A nanobody against a RelE/ParE family toxin

The site on this type II toxin-antitoxin system RelE/ParE family toxin, from Fastidiosibacteraceae, poses a problem of mixed chemistry. Acidic and basic side chains lie among leucines and tyrosines, so a binder must accommodate charges of both signs while covering nonpolar surface.

Target sequence: MRNYKIKKFASESKHISDADLKETLNYFASLDDLGKQRYSLGGSLYKLKVATDNKGKSGSSRTIIVFSDGVVCYWVHCFKKNEKENFTKRELVDFKKLSSILLSLSDSDVQTLIADKKLFEVI

Starting nanobody (VHH): QVQLVESGGGLVQVGGSLRLSCVVSGSISDIYIIGWYRQAPGKRREMVADIDHDGDTNYAGSVKGRFTISRDNAKKTSYLQMNNVKPEDTGVYYCRLTGPKGYWGQGTQVTVSS

Backbone model:
Amino acid sequence: MRNYKIKKFASESKHISDADLKETLNYFASLDDLGKQRYSLGGSLYKLKVATDNKGKSGSSRTIIVFSDGVVCYWVHCFKKNEKENFTKRELVDFKKLSSILLSLSDSDVQTLIADKKLFEVI
Amino acid sequence: QVQLVESGGGLVQVGGSLRLSCVVSGSISDIYIIGWYRQAPGKRREMVADIDHDGDTNYAGSVKGRFTISRDNAKKTSYLQMNNVKPEDTGVYYCRLTGPKGYWGQGTQVTVSS
């Protein structure tokens, strides 16, 4: 499954390793439909917690992803547990617009965005 | 090696209260979500409530304000406090552990008598 960060997410997530992102995505992708729906914001949007430290601190980074099962994941927003409790209807509309754009990207579109440093592969 | 055992089901009168328990046994280290689902005869299994490692809860709209989910991480136990029960709450209640692998309990019957 292809796995990418948009530029905004990359700047927000400097404290999160690609390994932590991959681990979280692997966990999420392994869930059945009921498990995935628990994290759903509607459409292809999901809110996930990314654990960054297992030393007894709660890993508190919250993330928004655009996810197409078995196809692709785009990491689009990172925020702290205490910064945001709920998204407004307008914010969700904006994320859904972004989701539609990202999910329409061809492989060549993705490569162009990577070359332009607007998209980064999670390795 | 992971098992979930529900208890506390039974007969309860309309407007009454009942407390369900789900004990998780086996080697579970981590950030799992514990949830309660129910299935009435002839209906699909539906989410009732869940609670994550940090205590963040979700509730189905039909039970919000009447049911309370909690967990005791030391005992690896989730509780579902059911208050002001209605006939519509009748069904088999299943505990579910959501993690790298999903686990279900065997279910416990709740019957609300009018």
């Amino acid at each position: 499954m292809r796995n990418y960060k948009i530029k905004k997410f990359a700047s927000e997530s400097k404290h999160i390793s690609d390994a932590d992102l991959k681990e979280t995505l692997n966990y999420f992708a392994s869930l059945d439909d009921l498990g995935k729906q628990r994290y759903s914001l509607g459409g292809s949007l999901y809110k996930l917690k990314v654990a960054t430290d297992n030393k007894g601190k709660s890993g508190s980074s919250r993330t928004i992803i655009v996810f197409s099962d078995g196809v692709v994941c785009y990491w689009v927003h990172c925020f702290k547990k205490n910064e945001k409790e709920n998204f407004t209807k307008r914010e969700l509309v904006d994320f859904k617009k972004l989701s539609s754009i990202l999910l329409s990207l061809s492989d060549s579109d993705v490569q162009t965005l990577i070359a332009d440093k607007k998209l980064f592969e999670v390795i | 090696q992971v098992q979930l055992v529900e208890s506390g089901g039974g007969l309860v009168q309309v407007g009454g209260s009942l407390r369900l328990s789900c004990v998780v046994s086996g080697s579970i280290s981590d950030i799992y979500i514990i949830g309660w689902y129910r299935q009435a005869p002839g209906k699909r299994r539906e989410m009732v409530a869940d609670i994550d490692h940090d205590g963040d809860t979700n509730y189905a709209g039909s039970v919000k304000g009447r049911f309370t989910i909690s967990r005791d991480n030391a005992k690896k136990t989730s509780y579902l406090q059911m208050n002001n029960v209605k006939p519509e709450d009748t069904g088999v209640y299943y505990c579910r552990l959501t993690g790298p692998k999903g686990y279900w309990g065997q279910g416990t019957q709740v019957t609300v008598s009018s």

All structures here are computer models, and every effect on binding is predicted from them rather than measured. Residues are numbered sequentially along each chain, not by an antibody scheme.

At the start, the binder's CDR2 residues Asp50 and Asp54 form salt bridges with target Arg38 and Lys49, respectively, and its CDR3 residue Arg96 pairs with target Asp32. Binder framework residues Tyr37 and Trp104 rest against target Leu34. Each candidate is made from, and compared with, the best design so far, called the parent.

The first candidate, D50P, replaces the binder aspartate paired with target Arg38. What happens to predicted binding is that it drops sharply. No reliable pose emerges, but losing the charge and constraining the backbone are both plausible causes.

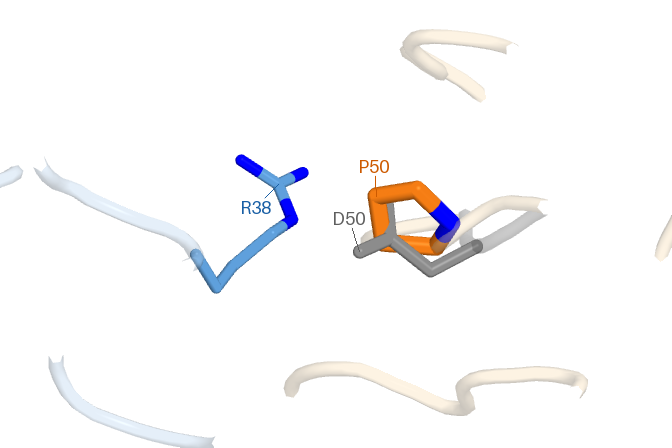
D50P is overlaid on the parent's pose near target Arg38, with the old side chain gray, the new one orange and target residues blue. Dashes in these pictures mark polar contacts in a single prediction; the text goes by what most predictions agree on, which may be fewer bonds.

D56Y changes a CDR2 aspartate that only grazes target Arg38. For this variant, binding probably deteriorates a great deal. The model cannot place the binder with confidence, and so faint an original contact does not explain the loss.

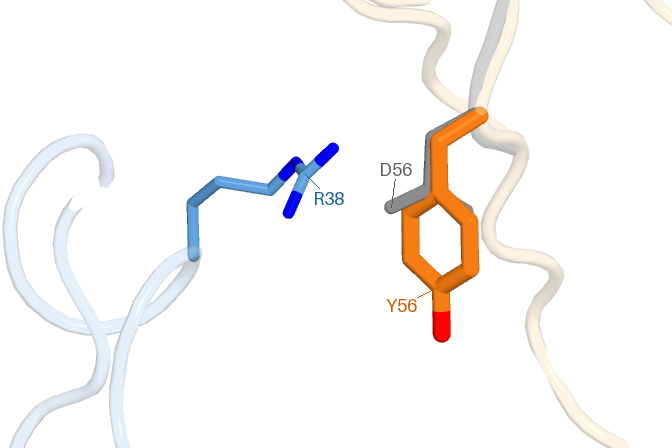
D56Y is overlaid on the parent's pose beside target Arg38.

D54N, R96K and G99D alter the binder's partners for target Lys49 and Asp32, plus a CDR3 glycine skimming target Tyr27, Ser30 and Leu31. With these edits, the binder is expected to bind far less tightly. There is no dependable pose, and no one edit can be blamed.

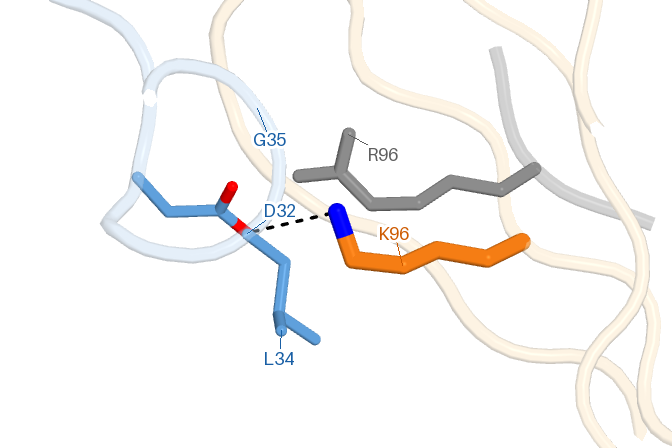
R96K is shown with target Asp32, Leu34 and Gly35.

D54L exchanges the CDR2 aspartate paired with target Lys49 for leucine. In comparison to the parent, this binder shows a large gain in predicted affinity, and it becomes the parent. Its Leu54 lies against Lys49 and hydrogen-bonds to it through the backbone, while its Asp56 gains a salt bridge to target Arg38. Covering the lysine's hydrocarbon stem and forming this new pair likely outweigh the bridge given up.

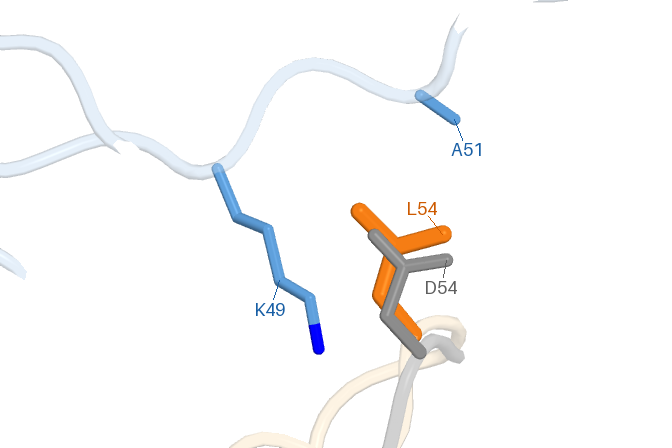
D54L is shown near target Lys49 and Ala51, with the old binder overlaid on the new pose.

I33L changes a CDR1 residue lying against target Leu31, Arg38 and Tyr39, while D50E lengthens a partner of that arginine and N58Y replaces a CDR2 residue that brushes it. The set yields a binder predicted to grip much less firmly than the parent. No trustworthy pose results. Glutamate may misplace the charge at position 50, but that edit is not isolated.

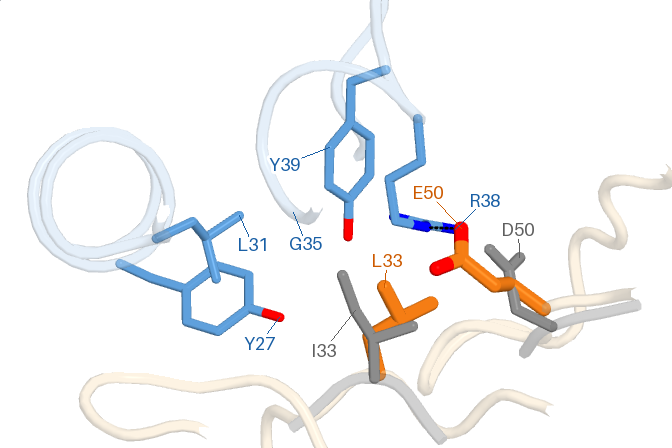
I33L and D50E are shown with target Leu31, Arg38 and Tyr39.

H53Y, N58K and T98Y replace a CDR2 histidine resting on target Tyr27, the asparagine near target Arg38, and a CDR3 threonine grazing target Leu31, Asp32 and Gly35. When you put them into the binder, predicted affinity falls. Binder Tyr53 keeps the Tyr27 contact, Lys58 hydrogen-bonds to the Arg38 backbone, and Tyr98 covers target Leu34 and Gly35. Binder Tyr32 also takes over from Ile31 against Tyr27. Placing lysine beside arginine may offset the added contacts.

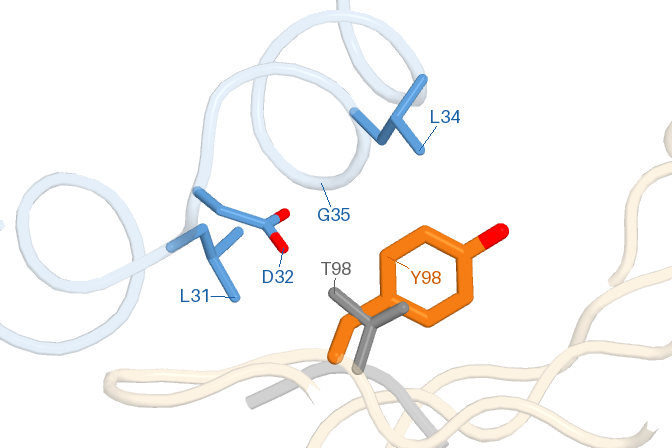
T98Y is shown with target Leu31, Asp32, Leu34 and Gly35.

D52E, T57Y and R96F change a CDR2 aspartate hydrogen-bonded to target Tyr39, a threonine skimming target Arg38, and the arginine paired with target Asp32. Predicted binding goes down steeply. Binder Glu52 keeps the hydrogen bond and Tyr57 stays peripheral, while Phe96 touches target Leu34 but cannot form a salt bridge. That loss is the likeliest cause, despite new hydrogen bonds to Asp32 from binder Thr98 and Gly99.

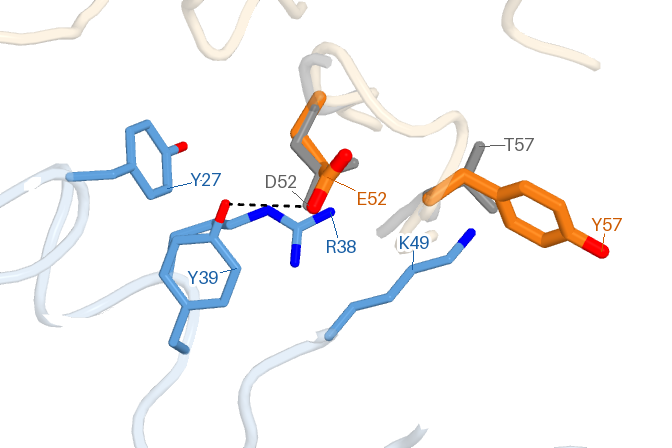
D52E and T57Y are shown with target Tyr27, Arg38, Tyr39 and Lys49.

L54W enlarges the binder leucine lying against target Lys49. For the L54W variant, modelled binding deteriorates. The tryptophan covers target Lys49 and Ala51, but the backbone hydrogen bond disappears, and binder Asp52 replaces Asp56 in bridging to target Arg38. The large ring seems to shift CDR2.

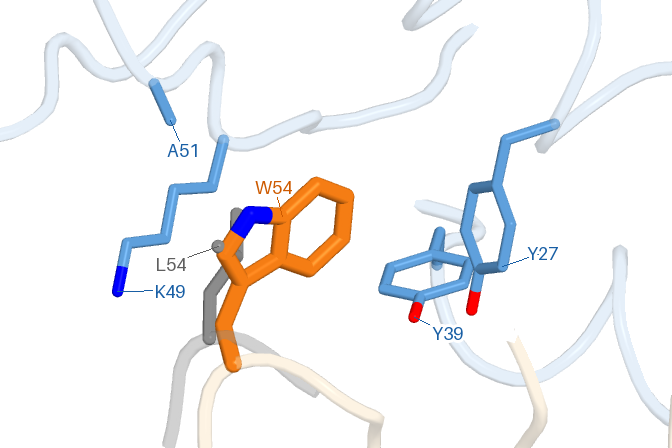
L54W is shown with target Tyr27, Tyr39, Lys49 and Ala51.

I31L, D56W and R96W alter a CDR1 contact with target Tyr27 and the binder's salt bridges to target Arg38 and Asp32. With them, the binder is expected to bind much less tightly. Its Leu31 adds a backbone hydrogen bond to Tyr27, its Trp56 reaches target Lys47, Leu48 and Lys49, and its Trp96 covers target Leu34 and Gly35. The extra packing apparently cannot repay the lost charge pairs.

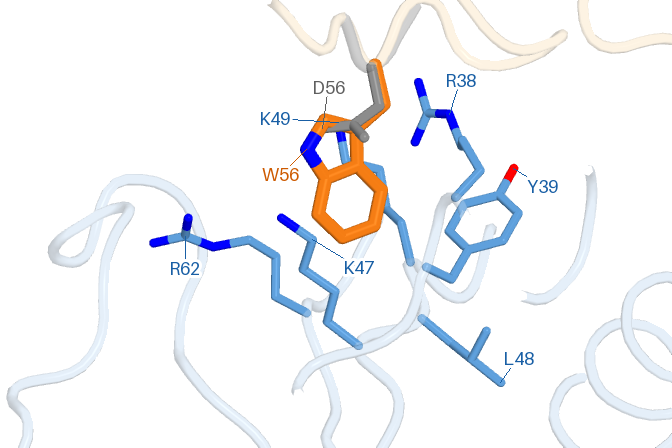
D56W is shown with target Arg38, Lys47, Leu48 and Lys49.

I31R, I33L and N58K replace the binder isoleucine on target Tyr27, the isoleucine on target Leu31, Arg38 and Tyr39, and the asparagine near that arginine. In comparison to the parent, this binder shows essentially no change in computed affinity, so the parent stays. Binder Arg31 gains a salt bridge to target Glu23, Leu33 keeps only the Arg38 contact, and Lys58 hydrogen-bonds to the Arg38 backbone while bringing like charges together. Gains and costs may cancel.

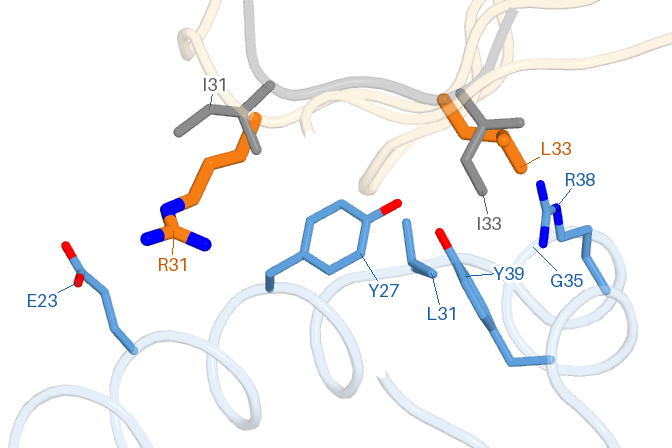
I33L and I31R are shown with target Glu23, Tyr27, Leu31 and Arg38.

L54F puts phenylalanine in place of the leucine on target Lys49. It yields a binder predicted to grip less firmly than the parent. As with tryptophan, the ring meets target Lys49 and Ala51, the backbone hydrogen bond goes, and the bridge to target Arg38 passes from binder Asp56 to Asp52. The repetition suggests that aromatic bulk fits poorly here.

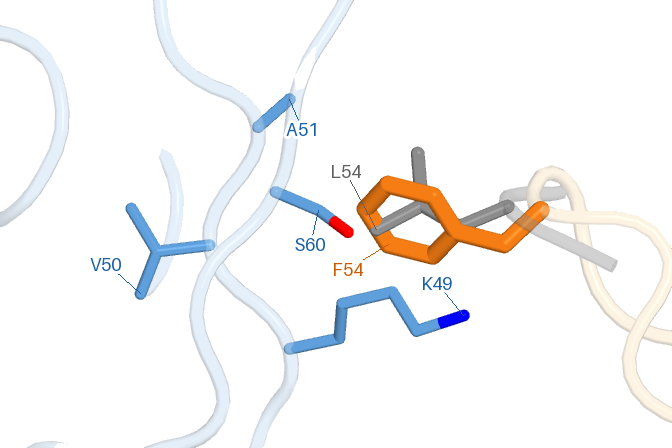
L54F is shown with target Lys49, Val50, Ala51 and Ser60.

G99V adds a branched side chain to the CDR3 glycine skirting target Ser30, Leu31 and Asp32. When you put it in, predicted affinity falls. The valine finds no lasting contact, although binder Pro100 now meets target Ser30 and Leu31. The loop may need glycine's backbone freedom.

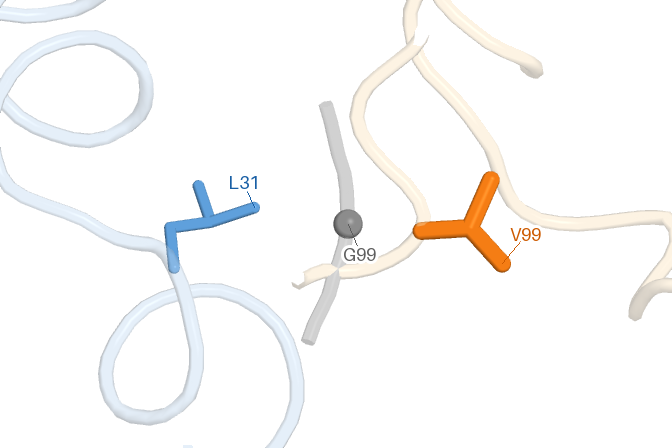
G99V is shown beside target Leu31.

I31P, T98E and G99N change the binder's isoleucine on target Tyr27 and two CDR3 residues lightly touching target Leu31 and Asp32. What happens to modelled binding is that it goes down. Binder Pro31 keeps the Tyr27 contact and Asn99 has no steady partner. Binder Glu98 hydrogen-bonds to the target backbone but sits close to the acidic Asp32. Repulsion or loss of the glycine could be responsible.

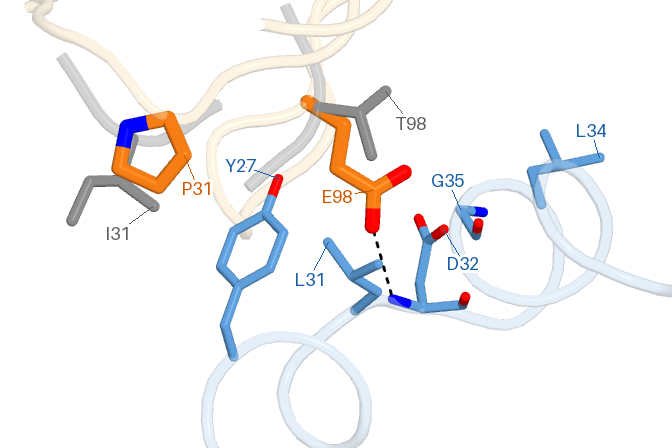
T98E and I31P are shown with target Tyr27, Leu31, Asp32 and Gly35.

I31R, I33L and T98Y revisit the CDR1 isoleucines on target Tyr27, Leu31, Arg38 and Tyr39, and the threonine near target Gly35. For this variant, predicted binding improves greatly, and all three edits pass into the parent. Binder Arg31 pairs with target Glu23, Leu33 meets target Leu31 and Arg38, and Tyr98 covers target Leu34 and Gly35. Binder Gly99 also gains a backbone hydrogen bond with target Asp32. The earlier candidate with these CDR1 edits had N58K instead of T98Y, so the difference may reflect the tyrosine's packing, the lysine's absence, or both.

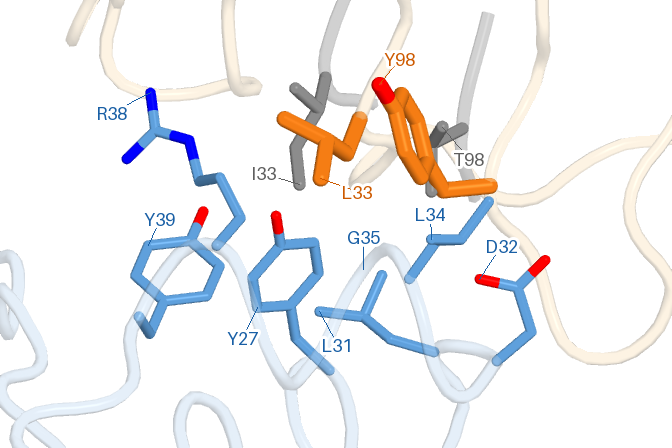
I33L and T98Y are shown with target Leu31, Leu34, Gly35 and Arg38.

D50P, D56G and P100L remove both binder aspartates paired with target Arg38 and a CDR3 proline resting on target Ser30. With these edits, the binder is expected to bind far less tightly. No convincing pose remains. Leaving the arginine unpaired is a likely cause, consistent with D50P alone.

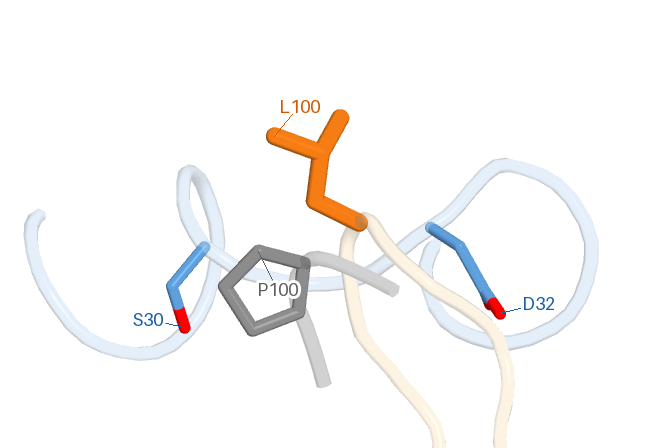
P100L is overlaid on the parent's pose near target Ser30 and Asp32.

H53Y, P100N and G102A change the binder's histidine on target Tyr27, its proline on target Ser30, and a CDR3 glycine grazing target Asp32. Compared with the parent, this binder shows a gain in predicted affinity, and the edits are kept. Binder Tyr53 stays on Tyr27, while binder Asn100 and Ala102 make backbone hydrogen bonds to Ser30 and Asp32, respectively. These may anchor CDR3 enough to outweigh a lost contact between binder Leu54 and target Ala51, though no edit is tested alone.

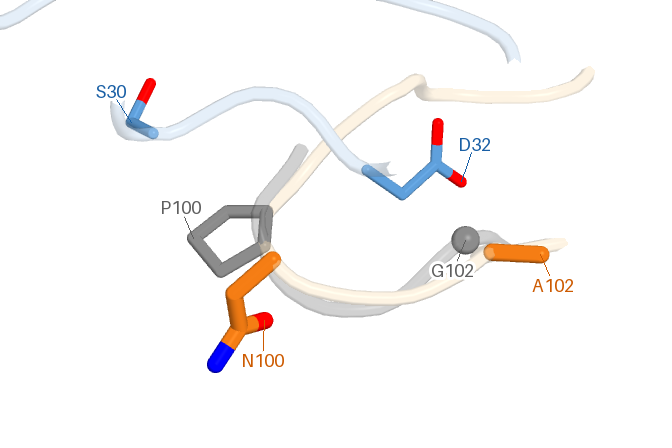
P100N and G102A are shown with target Ser30 and Asp32.

L33D puts a charge where the binder's leucine meets target Leu31, Gly35 and Arg38. It yields a binder predicted to grip far less firmly. The aspartate hydrogen-bonds to target Tyr27 and Tyr39, but binder Asp56 cedes its Arg38 bridge to Asp52, and binder Arg96 leaves target Leu34. Burying a carboxylate here probably costs more than its hydrogen bonds return.

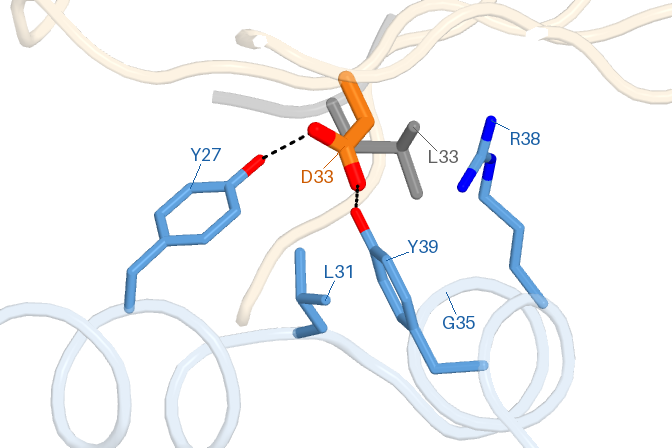
L33D is shown with target Tyr27, Leu31, Gly35, Arg38 and Tyr39.

The best design carries I31R, I33L, H53Y, D54L, T98Y, P100N and G102A. It has a confidently modelled interface and is predicted to bind far better than the start.

Final sequence: QVQLVESGGGLVQVGGSLRLSCVVSGSISDRYLIGWYRQAPGKRREMVADIDYLGDTNYAGSVKGRFTISRDNAKKTSYLQMNNVKPEDTGVYYCRLYGNKAYWGQGTQVTVSS

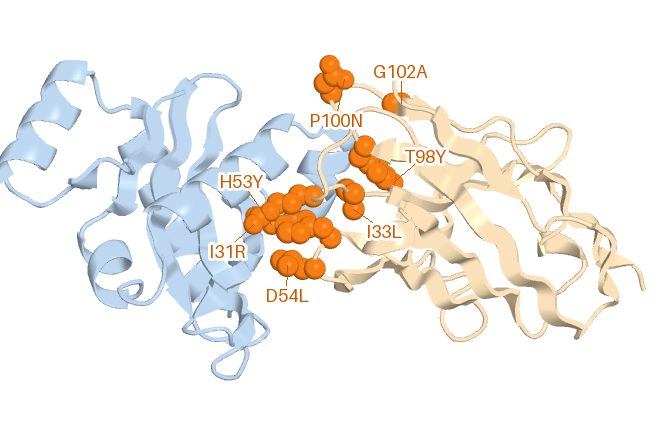
The whole final complex is shown with the target pale blue, the binder pale orange and side chains that differ from the start as orange spheres.

The predictions favor a binder that keeps its central charge pairs: Asp50 and Asp56 against target Arg38, and Arg96 against target Asp32. In the best design, binder Asp56 also reaches target Lys49, Asp52 hydrogen-bonds to target Tyr39, and Arg31 pairs with target Glu23. Around these, the models prefer aliphatic side chains at binder positions 33 and 54, with Leu54 on target Lys49 the only gain traced to a single edit. Binder tyrosines at 53 and 98, covering target Tyr27 and Leu34, are supported only in combination, as are Asn100 and Ala102. Those last two join Gly99 in holding target Ser30 and Asp32 through backbone hydrogen bonds.

The predictions disfavor, on the binder, proline at 50, aromatic rings at 54 or 56, aspartate at 33 and replacement of Gly99. Less certainly, they also argue against trading Arg96 for an aromatic residue, or placing like charges beside target Arg38 and Asp32.